Mutating an antibody against a Sphingobacterium YodC family protein

The starting design is an antibody Fv whose heavy CDR-H2 and CDR-H3 loops do most of the work of holding a YodC family protein from Sphingobacterium. All structures and binding outcomes here come from prediction, and none from experiment.

Target: MEEINIGDVVQLKSGGTQMTVEDISKGSDGKDVASCCWFINGEYKNEKIYTTALKKYVPKPAARFR

Starting design: VH: QVQLQESGPGLVKPSETLSLTCTVSGGSSSGGISFVGWIRQPPGKGLEWIGSIFGSRLTIYNPSLKSRVTISVDTSKNQFSLKMNSMTAADTAVYYCARILGERSPRTSGIIVHGLAYWGQGTLVTVSS VL: QSALTQPPSVSGAPGQRVAISCTGSSANFGAGTSIHWYQQLPRTAPKLLIYGNSKRPSGVPDRFSGSQSGTSASLVITGLQPEDEADYFCQSYDTSLEGYVFGTGTKVTVL

The predicted pose of the binder on its target:
């Protein structure tokens, strides 16, 4: 149920920016590491984050205009 | 020498799905398809950004089109694509693919996303029964 | 929703200076945003003219310049030439829409 997969939209368990999982690999310690990317303030960002620190983004009910 | 070329049907029936492909050719590096976008222009009107994709999976879409648009990349073919569902007459336009100018940030580990540096010639898509 | 507003047209004689404004809201002009400009000759694809508010791609003459201040940006063409007759569009990221927007477009006529 909480498995993180390539292509998922995720956040840190502490909250914050939504990120897209580009890839998942094993670190040297054998733990799953997600390559996460996002767009903020005119920049493309990419960082490696242990999947244990991530949760899937749960979409809000039907979209409303801002 | 980098060139982009749109391909796909010029005529689409109402309610059907538009499927366009952009092929990137020329240049010494094929990695240039990882920062790309789609733009459209109704005849005699202005430009409308449809969406962009960064890398293979990070997409950003025009909110007014997001519910019916998908952009994807096929690196093995140096191609990226646009699918737009539920086409109507209002979607009649010239569709352009483009490559985004990126610049390594001097201050962060990120890549600054600039404007659309390379454009295809455009392809007219008419939505008519 | 938000569009960047440009005058519909401007004109000038050869050799003159013309300026095109591009105005928006704080959502278009916040930190980390910048204005890009495109030239579109008749029946052709747009061409990147200015990026990052004021930078010129290789091959763009220095008679084209861009600037940004407050919630407004400007494209200036000095030494106006007949080949500059085209449509010009600005573009920025809109933080309230979370997406890119183009300006309404300006036709430059060389008299």
């Amino acid at each position: 149920m909480e498995e993180i997969n390539i292509g998922d939209v995720v956040q840190l368990k502490s909250g914050g920016t939504q990120m897209t999982v580009e890839d998942i690999s094993k670190g040297s310690d054998g733990k799953d590491v997600a390559s996460c990317c996002w767009f903020i303030n005119g920049e493309y960002k990419n960082e490696k984050i242990y999947t244990t620190a991530l949760k899937k983004y749960v979409p809000k009910p039907a979209a409303r205009f801002r | 020498q980098v060139q982009l070329q749109e391909s796909g049907p010029g005529l689409v029936k109402p309610s059907e799905t538009l499927s366009l492909t952009c092929t990137v050719s020329g240049g010494s590096s094929s990695g240039g398809i990882s920062f790309v976008g789609w733009i459209r222009q109704p005849p005699g009107k202005g430009l409308e950004w449809i969406g962009s994709i960064f890398g293979s999976r990070l997409t950003i879409y025009n909110p007014s089109l997001k519910s019916r648009v998908t952009i994807s990349v096929d690196t093995s073919k140096n191609q990226f694509s646009l699918k737009m569902n539920s086409m109507t007459a209002a979607d009649t336009a010239v569709y352009y693919c483009a490559r985004i100018l990126g610049e390594r940030s001097p201050r962060t580990s990120g890549i600054i996303v600039h404007g659309l540096a390379y454009w295809g010639q455009g392809t007219l898509v008419t939505v008519s029964s | 929703q938000s569009a960047l507003t440009q005058p519909p047209s401007v004109s000038g004689a050869p050799g003159q200076r013309v300026a095109i404004s591009c105005t928006g809201s704080s959502a278009n002009f916040g930190a980390g945003t910048s204005i890009h400009w495109y030239q579109q000759l008749p029946r052709t694809a747009p061409k990147l003219l200015i990026y990052g508010n004021s930078k010129r791609p290789s091959g763009v003459p220095d008679r084209f310049s861009g600037s940004q201040s407050g919630t407004s940006a400007s494209l200036v063409i000095t030494g106006l030439q007949p080949e500059d007759e085209a449509d010009y569009f600005c573009q920025s990221y809109d933080t309230s829409l979370e997406g890119y927007v183009f300006g309404t477009g300006t036709k430059v006529t060389v008299l």

Numbering runs sequentially along each chain, without an antibody numbering scheme. Heavy Phe54, Leu58, Ile60 and Val113, with light Tyr93 and Tyr100, gather around target Phe39, while heavy Phe35, Phe54, Leu58 and Ile111 meet target Tyr44. CDR-H3 pairs backbone to backbone with target Gly42 and Tyr44, and CDR-H2 hydrogen-bonds to target Glu22. Each round mutates the best design so far, called the parent sequence.

1. Q: Is the heavy Val113Leu variant a weaker or stronger partner for the target? A: Weaker, the prediction says. In CDR-H3, Val113 rests against target Phe39 and Gly42 and shares a backbone hydrogen bond with Gly42. With leucine, no reliable binding arrangement emerges. The longer side chain may crowd a snug site.

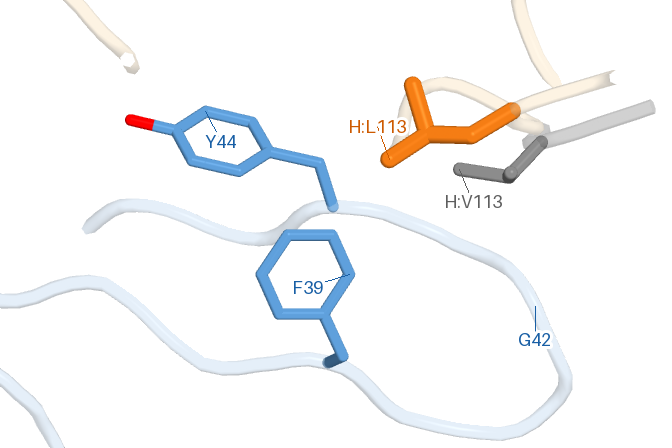
Heavy Val113Leu beside target Phe39, Gly42 and Tyr44, with the old side chain gray, the new one orange and target residues blue. In every panel, a dashed line is a polar contact in that particular model; the text follows the consensus of the predictions, so the two can differ.

2. Q: Does heavy Phe54Ile with Ser56Asp bind more tightly or more loosely than the parent sequence? A: More loosely, as modelled. In CDR-H2, Phe54 lies against target Phe39 and Tyr44, and Ser56 hydrogen-bonds to target Glu22. The variant cannot be placed with confidence. Losing the ring or setting an acid beside a glutamate could each be responsible.

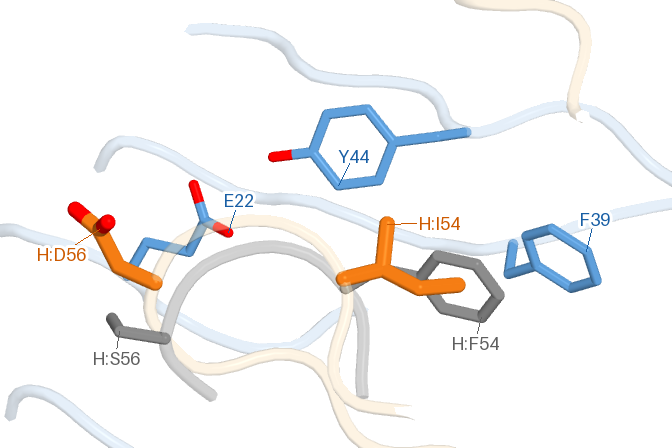
Heavy Phe54Ile and Ser56Asp with target Glu22, Phe39 and Tyr44.

3. Q: Would ordering heavy Phe54Asn with light Tyr100Leu give me a better binder? A: No, a worse one is expected. Both original rings touch target Phe39, and without them the docking is uncertain. Thinner aromatic packing is a plausible cause, though neither mutation is tested alone.

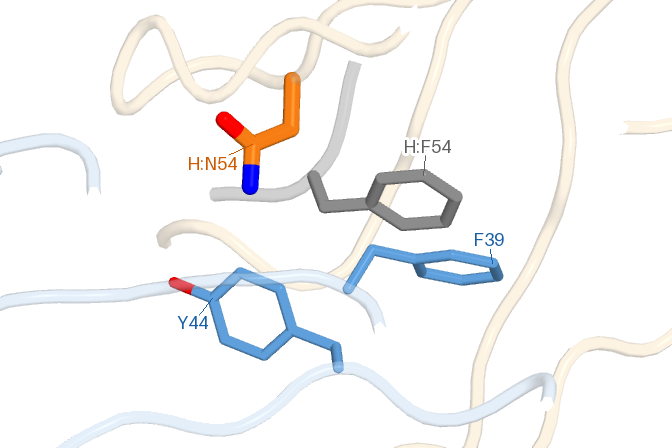
Heavy Phe54Asn with target Phe39 and Tyr44.

4. Q: Is it correct that heavy Val113Asn outperforms the parent sequence? A: No; it is predicted to underperform. Asparagine puts a polar amide where valine meets target Phe39 and Gly42, and no dependable fit is found. Taken with leucine, this suggests the site prefers something both compact and nonpolar.

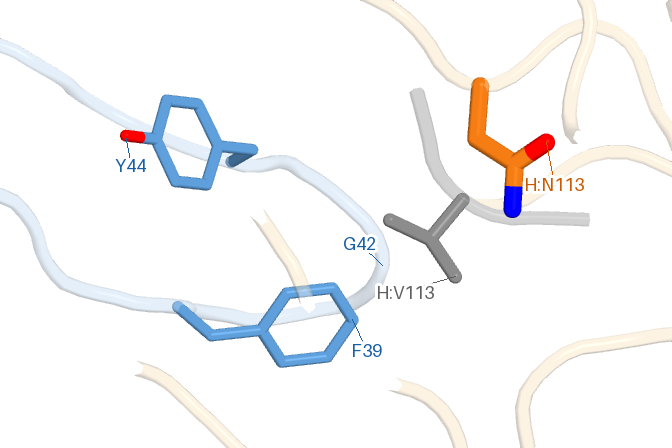
Heavy Val113Asn with target Phe39, Gly42 and Tyr44.

5. Q: Is heavy Phe35Tyr with Arg57Asn a weaker or stronger partner? A: Apparently neither, in the model. CDR-H1 position 35 loses its contact with target Tyr44. In CDR-H2, Arg57 leans on target Ile6 and Glu22, whereas asparagine touches Gly7 and hydrogen-bonds to Glu22. Heavy Ser56 gives up its side-chain bond to Glu22, while heavy Leu58 reaches target Thr20 and light Tyr93 reaches target Asn41. Gains and losses may cancel.

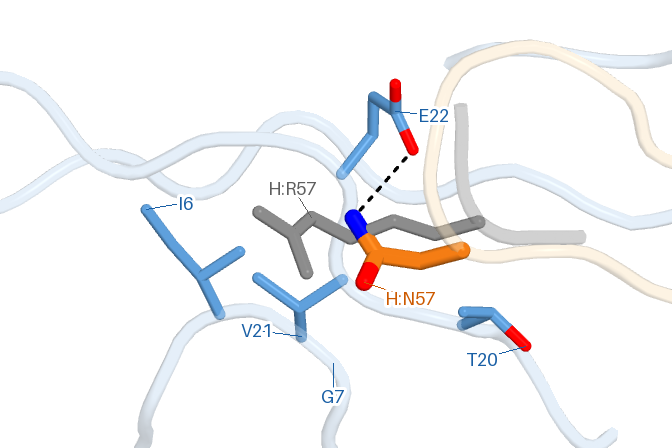
Heavy Arg57Asn with target Ile6, Gly7, Thr20, Val21 and Glu22.

6. Q: Does light Ser96Thr bind more tightly or more loosely? A: Neither; its computed binding is about the same. This CDR-L3 position makes no lasting target contact with either residue, so the added methyl probably has little to act on.

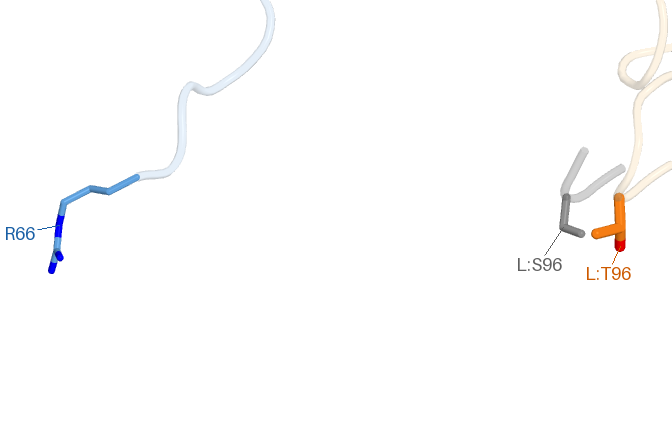
Light Ser96Thr with target Arg66.

7. Q: Would ordering heavy Arg57Leu give me a better binder? A: No, an equivalent one is predicted. Leucine keeps the contact with target Glu22 but lets go of Ile6, and heavy Ser56 again loses its side-chain bond to Glu22. Neither that bond nor arginine's positive charge seems essential.

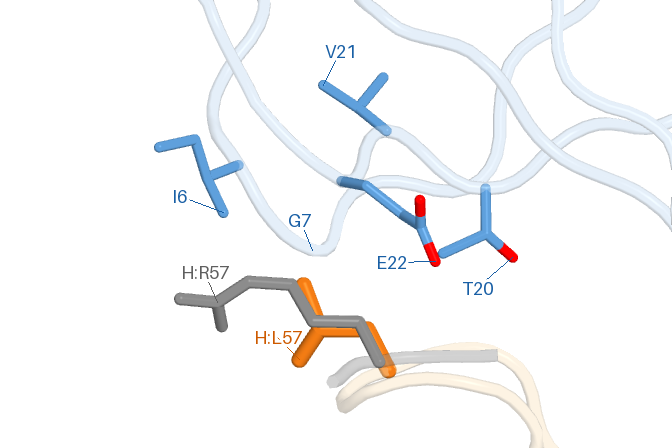
Heavy Arg57Leu with target Ile6, Gly7, Thr20, Val21 and Glu22.

8. Q: Is it correct that heavy Arg57Tyr with Ser105Asn outperforms the parent sequence? A: Yes, by a wide predicted margin, and it becomes the new parent. Tyrosine covers target Gly7 as well as Ile6 and Glu22, as a flat ring can over a glycine. In CDR-H3, Ser105 only grazes target Glu43, while the longer asparagine rests against it and forms a hydrogen bond. Either mutation, or both, may supply the gain. The heavy Leu58 and light Tyr93 contacts from round 5 also return, though they brought no net benefit there.

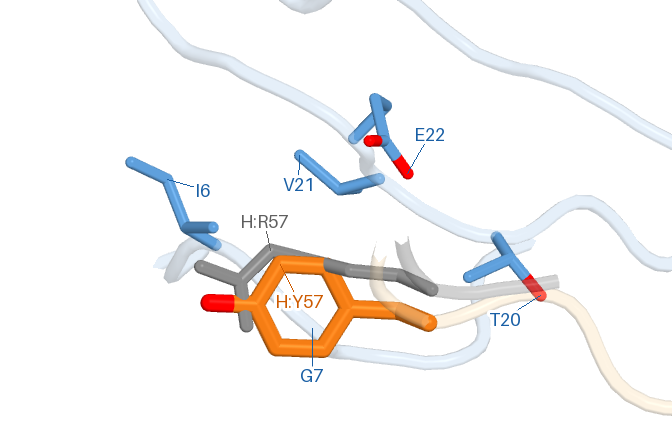
Heavy Arg57Tyr with target Ile6, Gly7, Thr20, Val21 and Glu22.

9. Q: Is heavy Phe35Leu with Ser56Lys a weaker or stronger partner? A: Neither, by prediction. Leucine drops the contact with target Tyr44. Lysine keeps the backbone bond to target Glu22 and trades serine's side-chain bond for packing. As in round 5, Phe35 looks replaceable.

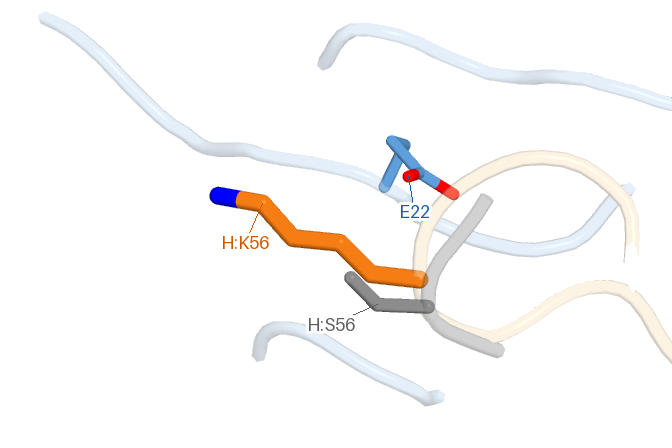
Heavy Ser56Lys with target Glu22.

10. Q: Does heavy Leu58Met with Gly110Ala bind more tightly or more loosely? A: Much more loosely, as computed. Methionine keeps leucine's contacts with target Thr20, Cys37, Trp38 and Tyr44, adding Phe39 and a backbone bond to Glu22. In CDR-H3, Gly110 skims target Glu43, Tyr44 and Lys45, while alanine presses on Glu43. Meanwhile, heavy Ile33 leaves Tyr44, Ser56 loses its side-chain bond to Glu22, and Asn105 stops packing against Glu43. Extra bulk at either site may unsettle the neighbours.

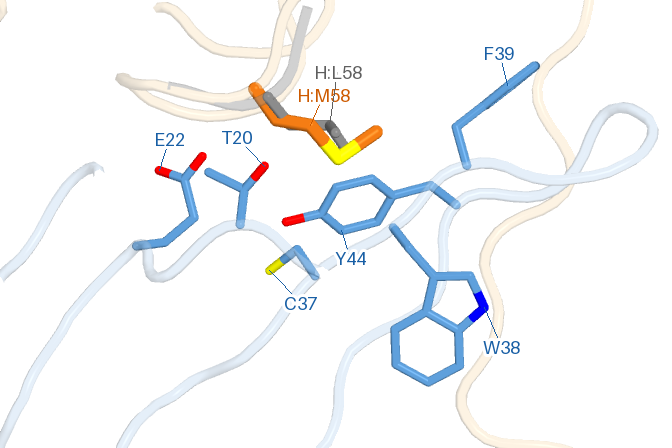
Heavy Leu58Met with target Thr20, Glu22, Cys37, Trp38, Phe39 and Tyr44.

11. Q: Would ordering heavy Ser56Arg with Ile111His give me a better binder? A: No, a comparable one is expected. Arginine keeps the backbone bond to target Glu22 and adds a salt bridge. Histidine preserves isoleucine's packing and backbone pairing with target Tyr44, and heavy Ser109 gains a hydrogen bond to target Glu47. The new polar bonds may only repay the cost of displacing water.

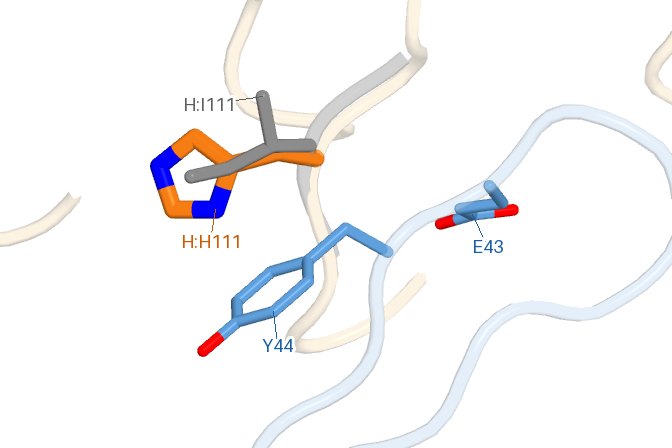
Heavy Ile111His with target Glu43 and Tyr44.

12. Q: Is it correct that heavy Phe54Trp outperforms the parent sequence? A: No; modelled binding is weaker. Tryptophan still meets target Phe39 and Tyr44, but light Tyr93 loses target Asn41 and light Tyr100 loses Phe39. The larger ring may push the light chain away.

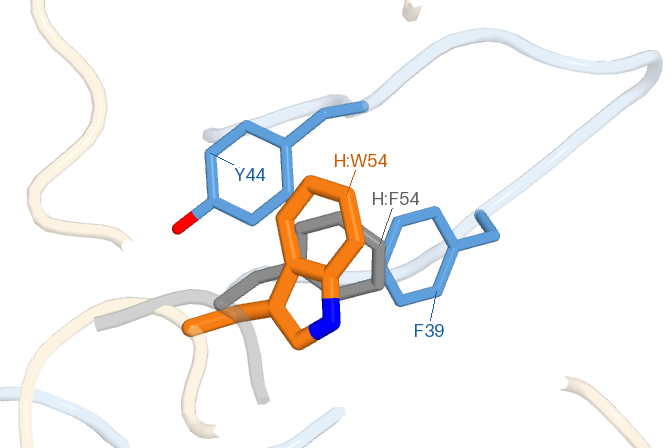
Heavy Phe54Trp with target Phe39 and Tyr44.

13. Q: Is heavy Val36Trp a weaker or stronger partner? A: Stronger, the prediction says, and it becomes the parent sequence. Neither residue at this CDR-H1 position holds a steady target contact, so contacts do not explain the gain. An indirect effect on loop shape is possible.

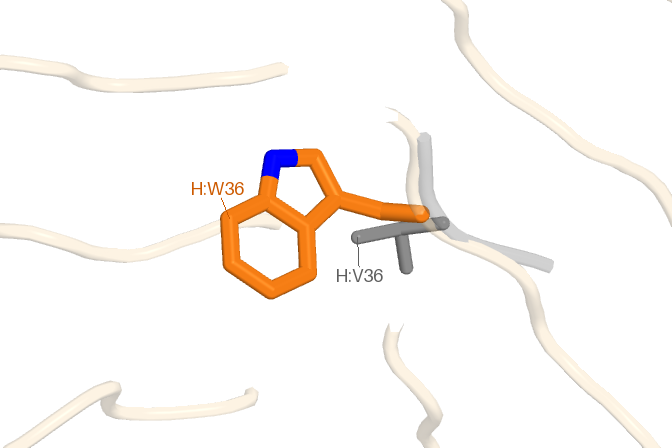
Heavy Val36Trp, with no target residue near enough to draw.

14. Q: Does heavy Phe54Pro with light Tyr93His bind more tightly or more loosely? A: Far more loosely, as modelled. Proline keeps target Tyr44 but loses Phe39, and histidine moves from tyrosine's partners, Phe39 and Asn41, to Gly42. Heavy Val113 stops packing on target Gly42 and Glu43. Heavy Leu58 gains a backbone bond to Glu22 and Ile112 touches Glu43, but these probably cannot offset the uncovering of Phe39.

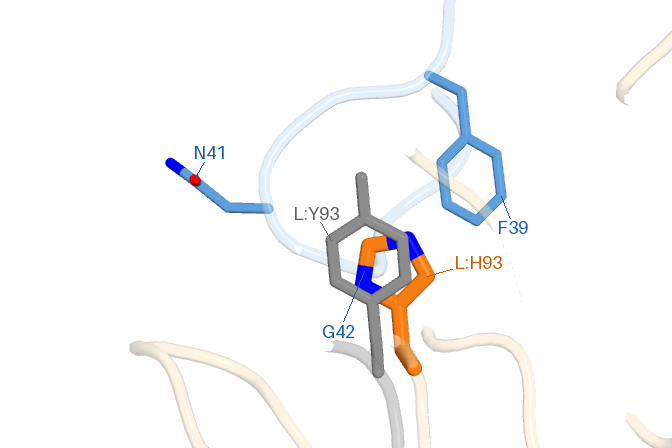
Light Tyr93His with target Phe39, Asn41 and Gly42.

15. Q: Would ordering heavy Ser109Tyr with Gly110Asp give me a better binder? A: No, a much worse one is predicted. Ser109 only brushes target Glu47, and Gly110 lies lightly along Glu43 to Lys45. The variant finds no trustworthy placement. Added bulk, an acid near glutamates or lost glycine flexibility could each contribute.

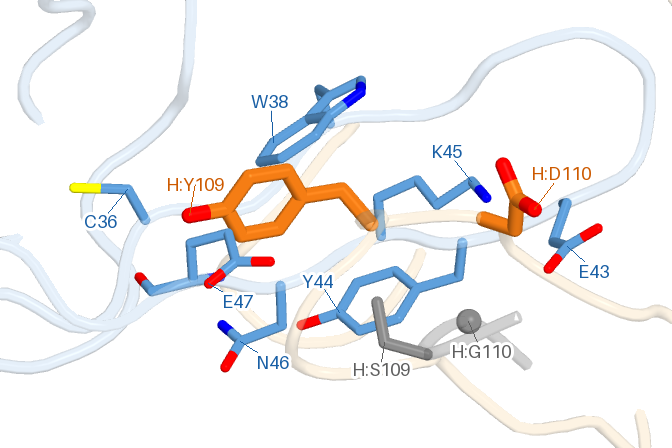
Heavy Ser109Tyr and Gly110Asp overlaid on the parent's pose, with target Trp38 and Glu43 through Glu47.

The best design overall comes from round 13 and carries heavy Val36Trp, Arg57Tyr and Ser105Asn. It is predicted to bind far better than the start, with a confidently modelled interface.

Final design: VH: QVQLQESGPGLVKPSETLSLTCTVSGGSSSGGISFWGWIRQPPGKGLEWIGSIFGSYLTIYNPSLKSRVTISVDTSKNQFSLKMNSMTAADTAVYYCARILGERNPRTSGIIVHGLAYWGQGTLVTVSS VL: QSALTQPPSVSGAPGQRVAISCTGSSANFGAGTSIHWYQQLPRTAPKLLIYGNSKRPSGVPDRFSGSQSGTSASLVITGLQPEDEADYFCQSYDTSLEGYVFGTGTKVTVL

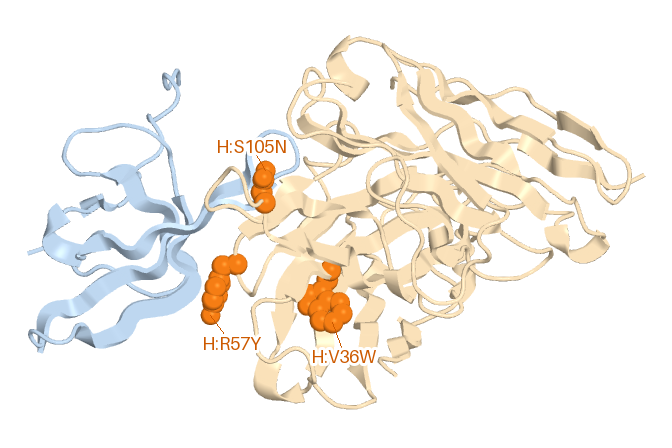
The final complex, with the target pale blue, the binder pale orange and side chains that differ from the start as orange spheres.

The predictions favor a close nonpolar fit around target Phe39 and Tyr44: phenylalanine at heavy 54 and compact valine at heavy 113, supported by heavy Leu58 and Ile60 and light Tyr93 and Tyr100. The backbone bonds from heavy 111 and 113 to target Tyr44 and Gly42 persist in the best design. At the edges, the predictions favor the pairing of heavy Tyr57 over target Ile6, Gly7 and Glu22 with heavy Asn105 bonding to Glu43. They also favor tryptophan at heavy 36, for reasons unclear.

Heavy 35, 56 and 111 and light 96 appear more tolerant, and positive charge near target Glu22 shows no predicted advantage. The predictions argue against a longer or polar residue at heavy 113, a larger ring at heavy 54, and stripping aromatic rings from around target Phe39. Replacing heavy Gly110 and placing acids near the target's glutamates also look risky, although both are seen only in paired mutations.